# Fitting a minibinder to an arginine-rich site on an XRE-family regulator

An arginine on a loop of the target marked this site, with further arginines and patches of nonpolar surface around it. The target was the XRE-family helix-turn-helix domain sequence of a DNA-binding transcriptional regulator from Archangiaceae, and the binder was a 79-residue minibinder. All structures and effects on binding described here were computed, and none was measured in a laboratory.

Target sequence: MDGLDRRTLGRNIRQARHRLGLTQEQIAERINMTPEVYGRMERGNLVPRLERFVLLCRVLGETPDRLISRHAPAEDGAEDGEAPDPADVPVDDLQHRLGTNMREARKRLGLTQVEMAERLHLPVDLYGRMERGETLPRLDSFVAICQVLGEMSDQLLGLSPPPAGKAR

Starting binder: PLSEEERREERNRFFDRLYRELLRLLNSEEYRERLRQLLSPEEKREFYEYLRQKYGPSGAYFRDEEDEAEEELRRRRQQ

This is the structural model for those sequences.
């Protein structure tokens, strides 16, 4: 199972930041990350926590799939939308929304928690805690979860699509 | 003083207890703070390597790259 490619992630993040005309320092501040650590992420040398990644998607105006995918990010820039203030991004209930959506998707496929855990190479107790909203998966595990469930990352995260592109 | 083998065995027993604690707690700031209080940066790397070796890919699951990077940066600034 091909998981997260951290170089592709970093490249897509950098491209999205450039489209906004922002410096690394400006993005890092908005997602509460030091600029040096943020720079490691853009260079493919750090995988962020899932909750940080979700905040980053909101700040950049990108869907999670667009940043994860080896295909170039979409150039959808014309939709009306207000970039959210990072303080207003609704990440507080992320683990519960994700857990509920994972459980529902797994049940639609007719898989048990044991079968999911085996496909993901995770302890079943840990997987069960994810479905109950007691912990978040790592970002790389989250990508694998989406692949096994055949679900889009936006769908599982319960996110509204981010606002399109840049202000004009 | 304990031999190297005896020290490693004692460390591994401690790591196993800590692993069981981590499985019962969420990936949270409390978990990260506990690890920082209980383990030096070098001991954390040993812990994660032990978990990877013993439990395979799922052992790496609890490693927090952001926390490691921030701790490394803080140490550099103190020098």
């Amino acid at each position: 199972m091909d998981g997260l490619d951290r170089r592709t992630l970093g490249r897509n993040i950098r491209q999205a930041r450039h489209r906004l005309g922002l410096t690394q320092e400006q993005i890092a501040e908005r997602i509460n990350m030091t600029p040096e650590v943020y720079g490691r992420m853009e260079r493919g040398n750090l995988v962020p926590r899932l909750e940080r990644f979700v905040l980053l998607c909101r700040v950049l105006g990108e869907t999670p799939d667009r940043l994860i995918s080896r295909h170039a990010p979409a150039e959808d820039g014309a939709e009306d939308g207000e970039a959210p203030d990072p303080a207003d991004v609704p990440v507080d209930d992320l683990q519960h929304r994700l857990g509920t959506n994972m459980r529902e998707a797994r049940k639609r496929l007719g898989l048990t928690q044991v079968e999911m855990a085996e496909r993901l190479h995770l302890p079943v107790d840990l997987y069960g805690r994810m479905e109950r909203g007691e912990t978040l998966p790592r970002l790389d595990s989250f990508v694998a979860i989406c692949q096994v469930l055949g679900e889009m990352s936006d769908q599982l995260l319960g996110l509204s699509p981010p606002p399109a592109g840049k202000a004009r | 003083p304990l031999s190297e083998e005896e020290r490693r065995e004692e460390r591994n027993r401690f790591f196993d207890r800590l692993y069981r604690e981590l499985l019962r707690l969420l990936n949270s700031e409390e978990y990260r703070e506990r690890l920082r209080q209980l383990l030096s940066p070098e001991e954390k790397r040993e812990f994660y390597e032990y978990l990877r070796q013993k439990y395979g890919p799922s052992g790496a699951y609890f490693r927090d790259e952001e926390d490691e990077a921030e701790e490394e940066l803080r140490r550099r600034r103190q020098q």

That loop arginine, the target's Arg49, formed salt bridges with Asp64 and Glu66 of the starting binder. The binder's fourth helix ran past the target's Val37 and Arg40, its first helix ended near the target's Arg129, and its loop residue Tyr61 lay against the target's Leu126, Met130 and Pro137. Every mutation below was made in the binder, and each mutant was compared with the template, meaning the best design up to that point.

## The end of the first helix

Leu23→Met, when placed in the template, left predicted binding about where it was. Both residues made a backbone hydrogen bond to the target's Arg129, and the flexible methionine also reached the target's Leu126. The extra nonpolar contact brought no clear benefit, and the template kept leucine.

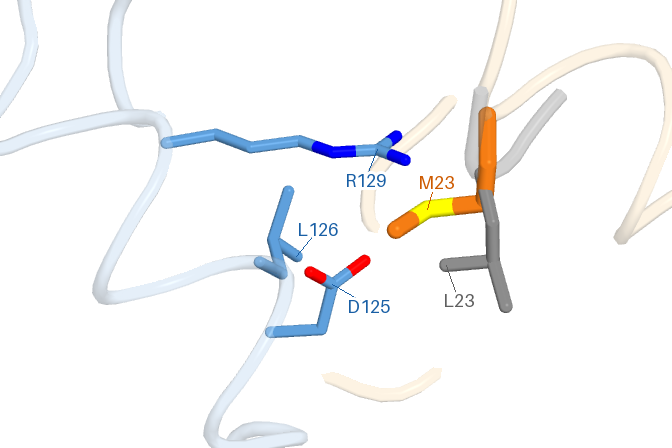
Leu23→Met near Asp125, Leu126 and Arg129 of the target, with the old side chain gray, the new one orange and the target's residues blue. Here and below, any dashes link polar atoms that lie close in one sampled model; the text goes by what most predictions agree on, which may be fewer bonds.

Predicted engagement of the target by the Leu26→Pro mutant intensified. Leucine, in the loop after the first helix, had only grazed the target's Glu134 and Thr135. With proline, the backbone here hydrogen-bonded to the target's Arg129, although the binder's Asn27 lost its bond to the backbone of target Leu136. Proline restricts backbone rotation and may have held the loop in a useful shape. This mutant became the template.

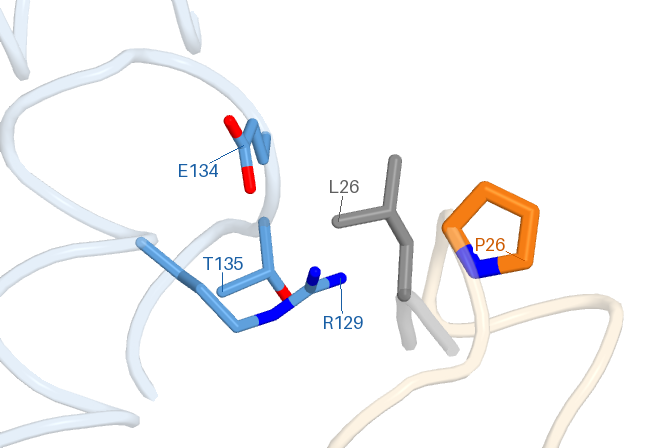
Leu26→Pro with the target's Arg129, Glu134 and Thr135.

As a variant of the template, Arg24→Trp was predicted to bind about equally well. The arginine, in the first helix, had no lasting contact with the target, and tryptophan only brushed the target's Arg129. A large ring with so little to rest against probably had little to offer, and it was not kept.

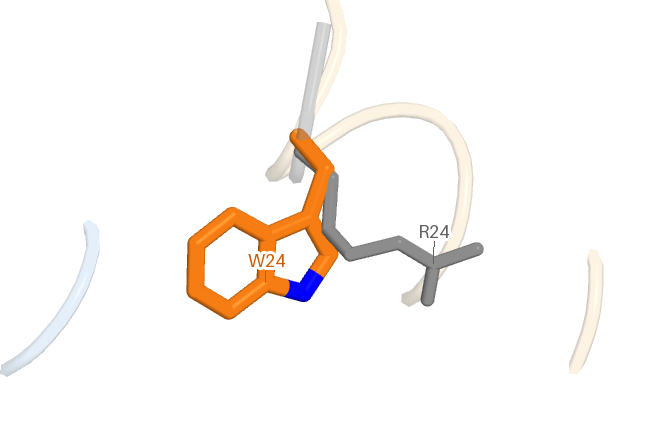
Arg24→Trp, with no target residue near enough to be drawn.

## The fourth helix and its neighbors

With Ser28→Arg + Glu65→Lys + Glu72→Asp in place, the binder was predicted to underperform the template by a wide margin. No reliable complex emerged, so the new contacts were unknown. Ser28, in the second helix, had lightly touched the target's Thr135. In the fourth helix, Glu72 had paired with the target's Arg40, while Glu65 had paired with its Arg6, rested against its Leu46 and Val47, and hydrogen-bonded to the Val47 backbone. Adding positive charge near so many arginines was a plausible liability, though no single mutation could be blamed.

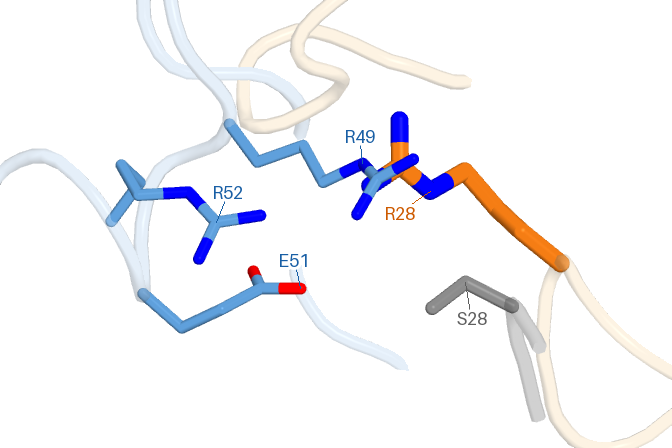
Ser28→Arg, with the mutant laid onto the earlier design's pose, beside the target's Arg49, Glu51 and Arg52.

Tyr61→Phe + Glu65→Asp + Glu66→Asp shifted predicted binding very unfavorably, again leaving no trustworthy pose. Phenylalanine lacked the hydroxyl of Tyr61, which had hydrogen-bonded to the backbone of target Leu136. Glu66 had lain against the target's Met33 and Pro48, bonded to its Arg49 backbone, and formed salt bridges with its Arg49 and Arg52. Both aspartates preserved the charge but were a carbon shorter, so reach may have mattered, although the lost hydroxyl could also have contributed.

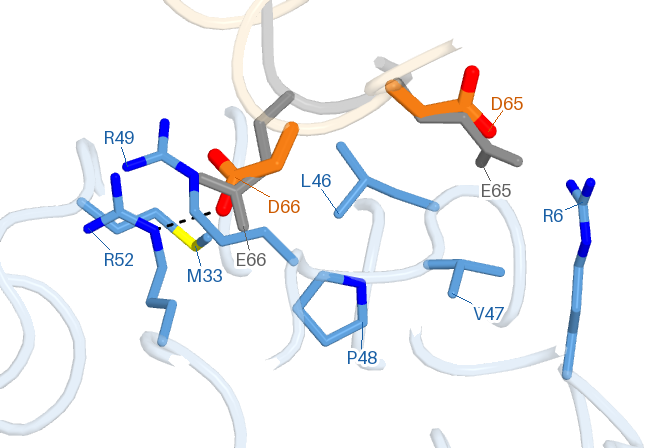
Glu65→Asp and Glu66→Asp among the target's Arg6, Met33, Leu46, Val47, Pro48, Arg49 and Arg52.

For Arg63→Gln + Glu72→Asp + Leu73→Lys, modelled engagement of the target waned. Position 63, in the loop before the fourth helix, retained its backbone hydrogen bond to the target's Arg138, and lysine lay against the target's Glu36 as leucine had. The clearest difference was at position 72, where the salt bridge to the target's Arg40 dwindled to a faint touch. The shorter acid was therefore a suspect, but it was not tested alone.

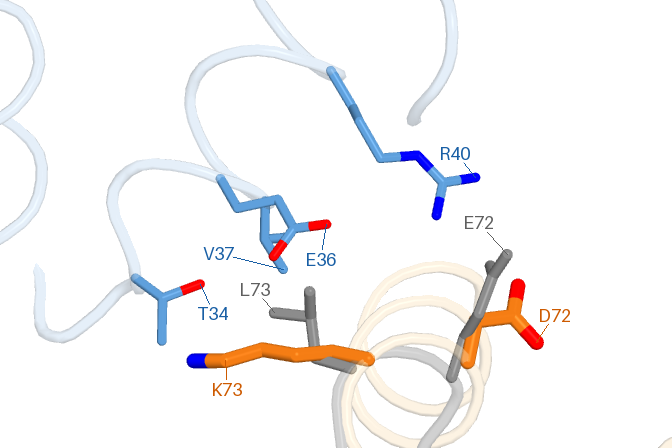
Glu72→Asp and Leu73→Lys facing the target's Thr34, Glu36, Val37 and Arg40.

Tyr19→Trp + Arg32→Gln + Arg63→Met was a weaker predicted binder than the template. Tryptophan, in the first helix, settled against the target's Pro123, which tyrosine had scarcely reached. Glutamine, in the second helix, removed a like charge near the target's Arg49 but also gave up contact with it. Methionine kept the backbone bond to the target's Arg138, and the binder's Ser58 stopped resting against target His121. The lost packing may have outweighed any relief from repulsion.

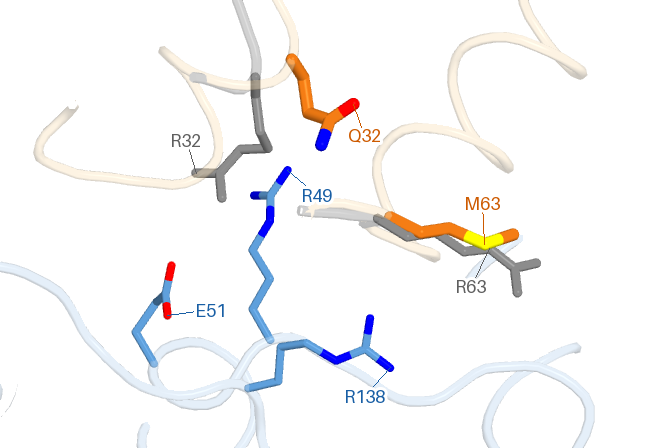
Arg32→Gln and Arg63→Met with the target's Arg49, Glu51 and Arg138.

With Ala69→Tyr, the binder appeared in the prediction to fall short of the template. Alanine, in the fourth helix, had fitted against the target's Val37 and Arg40. Tyrosine extended this contact to the target's Glu36, and new contacts appeared at binder Pro57 and Tyr61. However, binder Glu72 and Arg76 lost their salt bridges to target Arg40 and Glu36, respectively, and binder Glu66 packed less against target Arg52. The ring probably crowded a helix that needed to lie close.

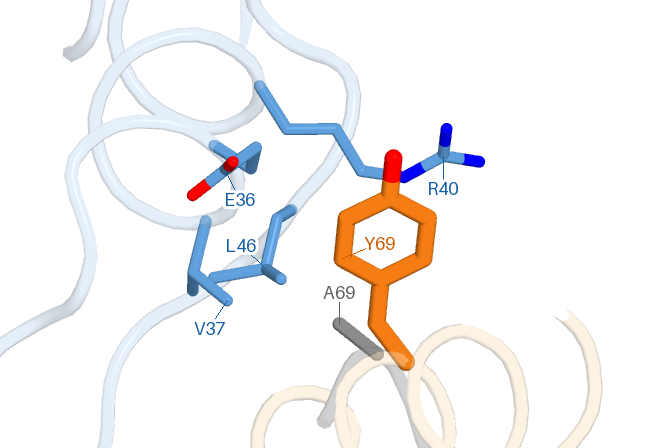
Ala69→Tyr beside the target's Glu36, Val37, Arg40 and Leu46.

## The central loop and the start of the fourth helix

Placing Asp64→Trp in the template shifted computed binding sharply for the worse. Tryptophan lay against the target's Arg49 and Arg138 but could not replace the aspartate's salt bridge to Arg49. The binder's Ser58, Glu65 and Glu66 also lost packing against the target's His121, Val47 and Pro48, respectively. The ring seemed both to remove a useful charge and to unsettle its neighbors.

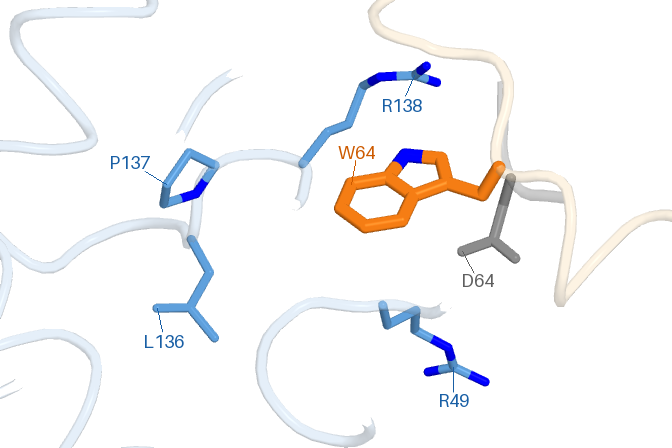
Asp64→Trp near the target's Arg49, Leu136, Pro137 and Arg138.

Predicted engagement by Asp64→Glu + Asp67→Val + Ala69→Ile fell steeply, and the binder could not be placed with confidence. The mutations lengthened the acid paired with the target's Arg49, removed another that had grazed it, and put a branched side chain where alanine had met the target's Val37 and Arg40. Crowding at position 69 would agree with the tyrosine result, but the effects could not be separated.

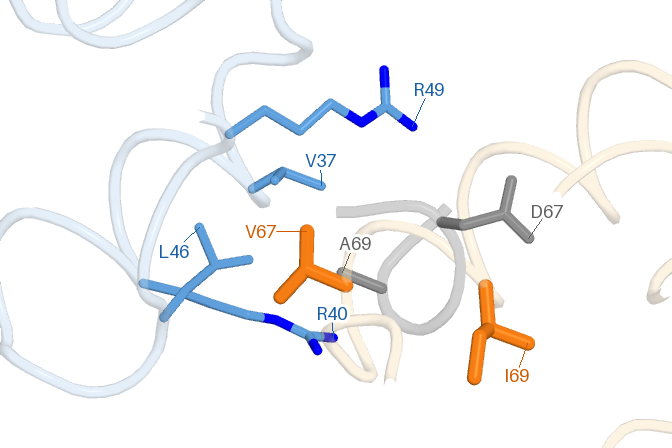
Asp67→Val and Ala69→Ile, with the mutant laid onto the earlier design's pose, near the target's Val37, Arg40, Leu46 and Arg49.

As a variant of the template, Arg63→Asp was expected to be a weaker binder. The backbone bond to the target's Arg138 survived, while binder Tyr61 gained a hydrogen bond to target Thr135 and binder Glu70 gained packing against target Thr34. These contacts did not explain the decline. An added acid was evidently no guarantee of improvement, even beside an arginine.

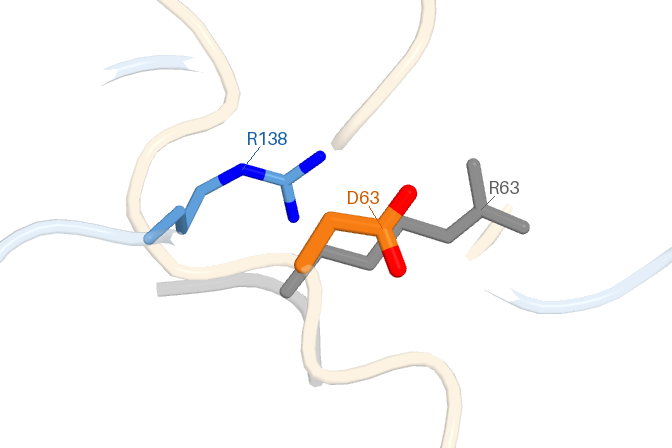
Arg63→Asp next to the target's Arg138.

With Ser58→Leu in place, the binder was predicted to outbind the template. Serine had touched the target's His121 and hydrogen-bonded to its backbone, whereas leucine lay against the target's Asp140 and Ser141. Elsewhere, binder Arg32 lost its packing against target Arg49, and binder Arg63 came near the like charge of target Arg6. The larger nonpolar side chain may have covered enough surface to offset these costs. This mutant became the template.

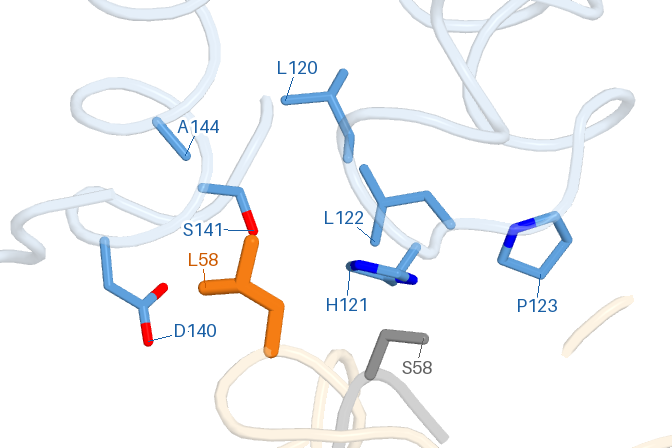
Ser58→Leu amid the target's Leu120, His121, Leu122, Pro123, Asp140, Ser141 and Ala144.

Glu65→Arg, introduced into this template, shifted predicted binding strongly in the unfavorable direction, and no dependable pose was found. Here the glutamate alone was replaced. Arginine would repel the target's Arg6 and could not accept a hydrogen bond from the backbone of its Val47. Together with the earlier lysine and aspartate mutants, this suggested a need for an acid of sufficient length.

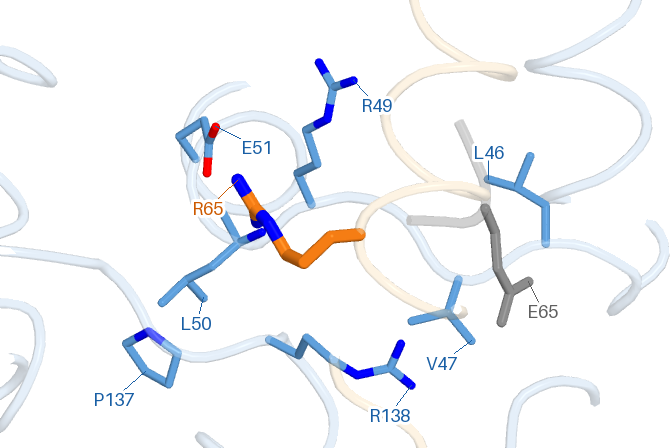
Glu65→Arg, with the mutant laid onto the earlier design's pose, near the target's Leu46, Val47, Arg49, Leu50, Glu51, Pro137 and Arg138.

Modelled engagement by Tyr61→Asn + Glu65→Tyr + Glu66→Phe dropped drastically, with no credible placement on the target. In this template, Tyr61 had rested only against the target's Leu126. The glutamates had still paired with the target's Arg6, Arg49 and Arg52, so exchanging them for uncharged rings was the likelier cause, though asparagine's share remained unknown.

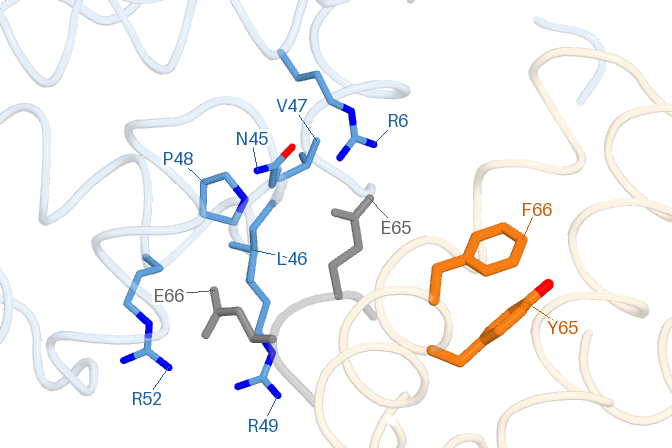
Glu65→Tyr and Glu66→Phe, with the mutant laid onto the earlier design's pose, by the target's Arg6, Asn45, Leu46, Val47, Pro48, Arg49 and Arg52.

## The surface around the target's Arg129 and Thr135

As a variant of the template, Leu23→Met + Tyr31→Glu + Tyr61→Gln was a stronger predicted binder. Leu23 had been lying against the target's Pro123; methionine instead met its Asp125, Leu126 and Arg129, with a backbone bond to Arg129. Tyr31, in the second helix, had made no persistent contact, but glutamate formed a salt bridge with the target's Arg129 and a hydrogen bond to its Thr135.

Gln61 fitted against the target's Leu126, Met130 and Pro137, and hydrogen-bonded to its Ser141 and the backbone of its Leu136 and Arg138. An amide, able both to donate and to accept hydrogen bonds, plausibly suited this spot. The binder's Ser28 gained bonds to target Thr135 and Leu136, while its Ala60 lost a backbone bond to target Arg138. The credit belonged to the combination, which was carried forward whole.

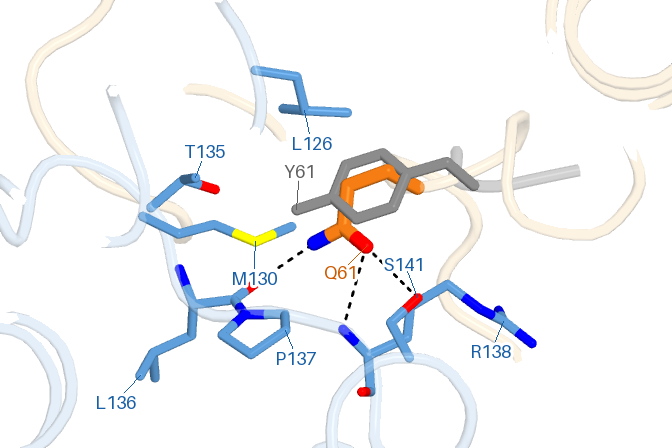
Tyr61→Gln among the target's Leu126, Met130, Thr135, Leu136, Pro137, Arg138 and Ser141.

With Glu31→Asp, the binder appeared to underperform the new template greatly in the prediction. Aspartate held neither the salt bridge to the target's Arg129 nor the bond to its Thr135. Binder Ser28 lost its new hydrogen bonds and binder Met23 its packing against target Arg129, although Gln61 gained contact with target Arg138. Since the charge was unchanged, glutamate's extra length probably supported this network, and the template kept it.

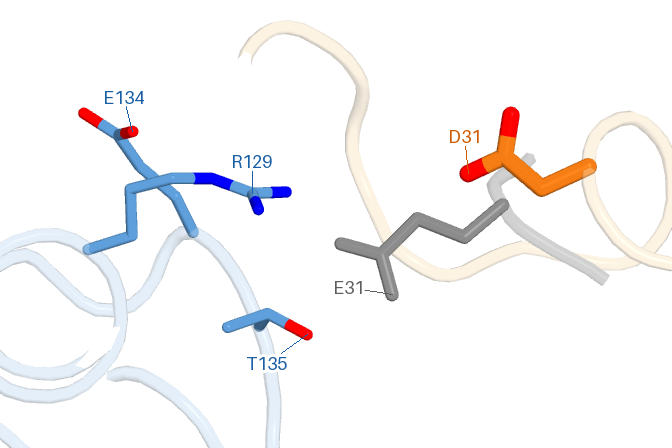
Glu31→Asp with the target's Arg129, Glu134 and Thr135.

## The whole interface

The best design carried Leu23→Met + Leu26→Pro + Tyr31→Glu + Ser58→Leu + Tyr61→Gln. It was predicted to bind far better than the starting binder, and its interface was modelled with confidence.

Final binder: PLSEEERREERNRFFDRLYRELMRLPNSEEERERLRQLLSPEEKREFYEYLRQKYGPLGAQFRDEEDEAEEELRRRRQQ

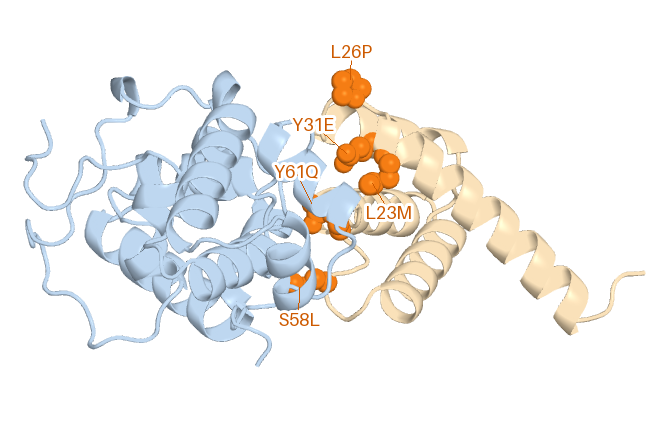
The final complex, with the target pale blue, the binder pale orange and the side chains that differ from the start shown as orange spheres.

The predictions favored acids placed precisely against the target's arginines: binder Glu31 at Arg129, Asp64 at Arg49, and Glu65 at Arg6 and the Val47 backbone. Binder Glu66, facing target Arg49 and Arg52, and Glu72, facing target Arg40, also seemed worth preserving, though they were changed only in combinations. Around these charges, the predictions favored proline at binder position 26, leucine at 58, arginine at 63 and a small residue at 69, with Met23 and Gln61 supported as part of a set. They argued against shortening the interface glutamates, reversing the charge at 65, and putting bulky rings at 64 or 69, where added contact came at the expense of salt bridges.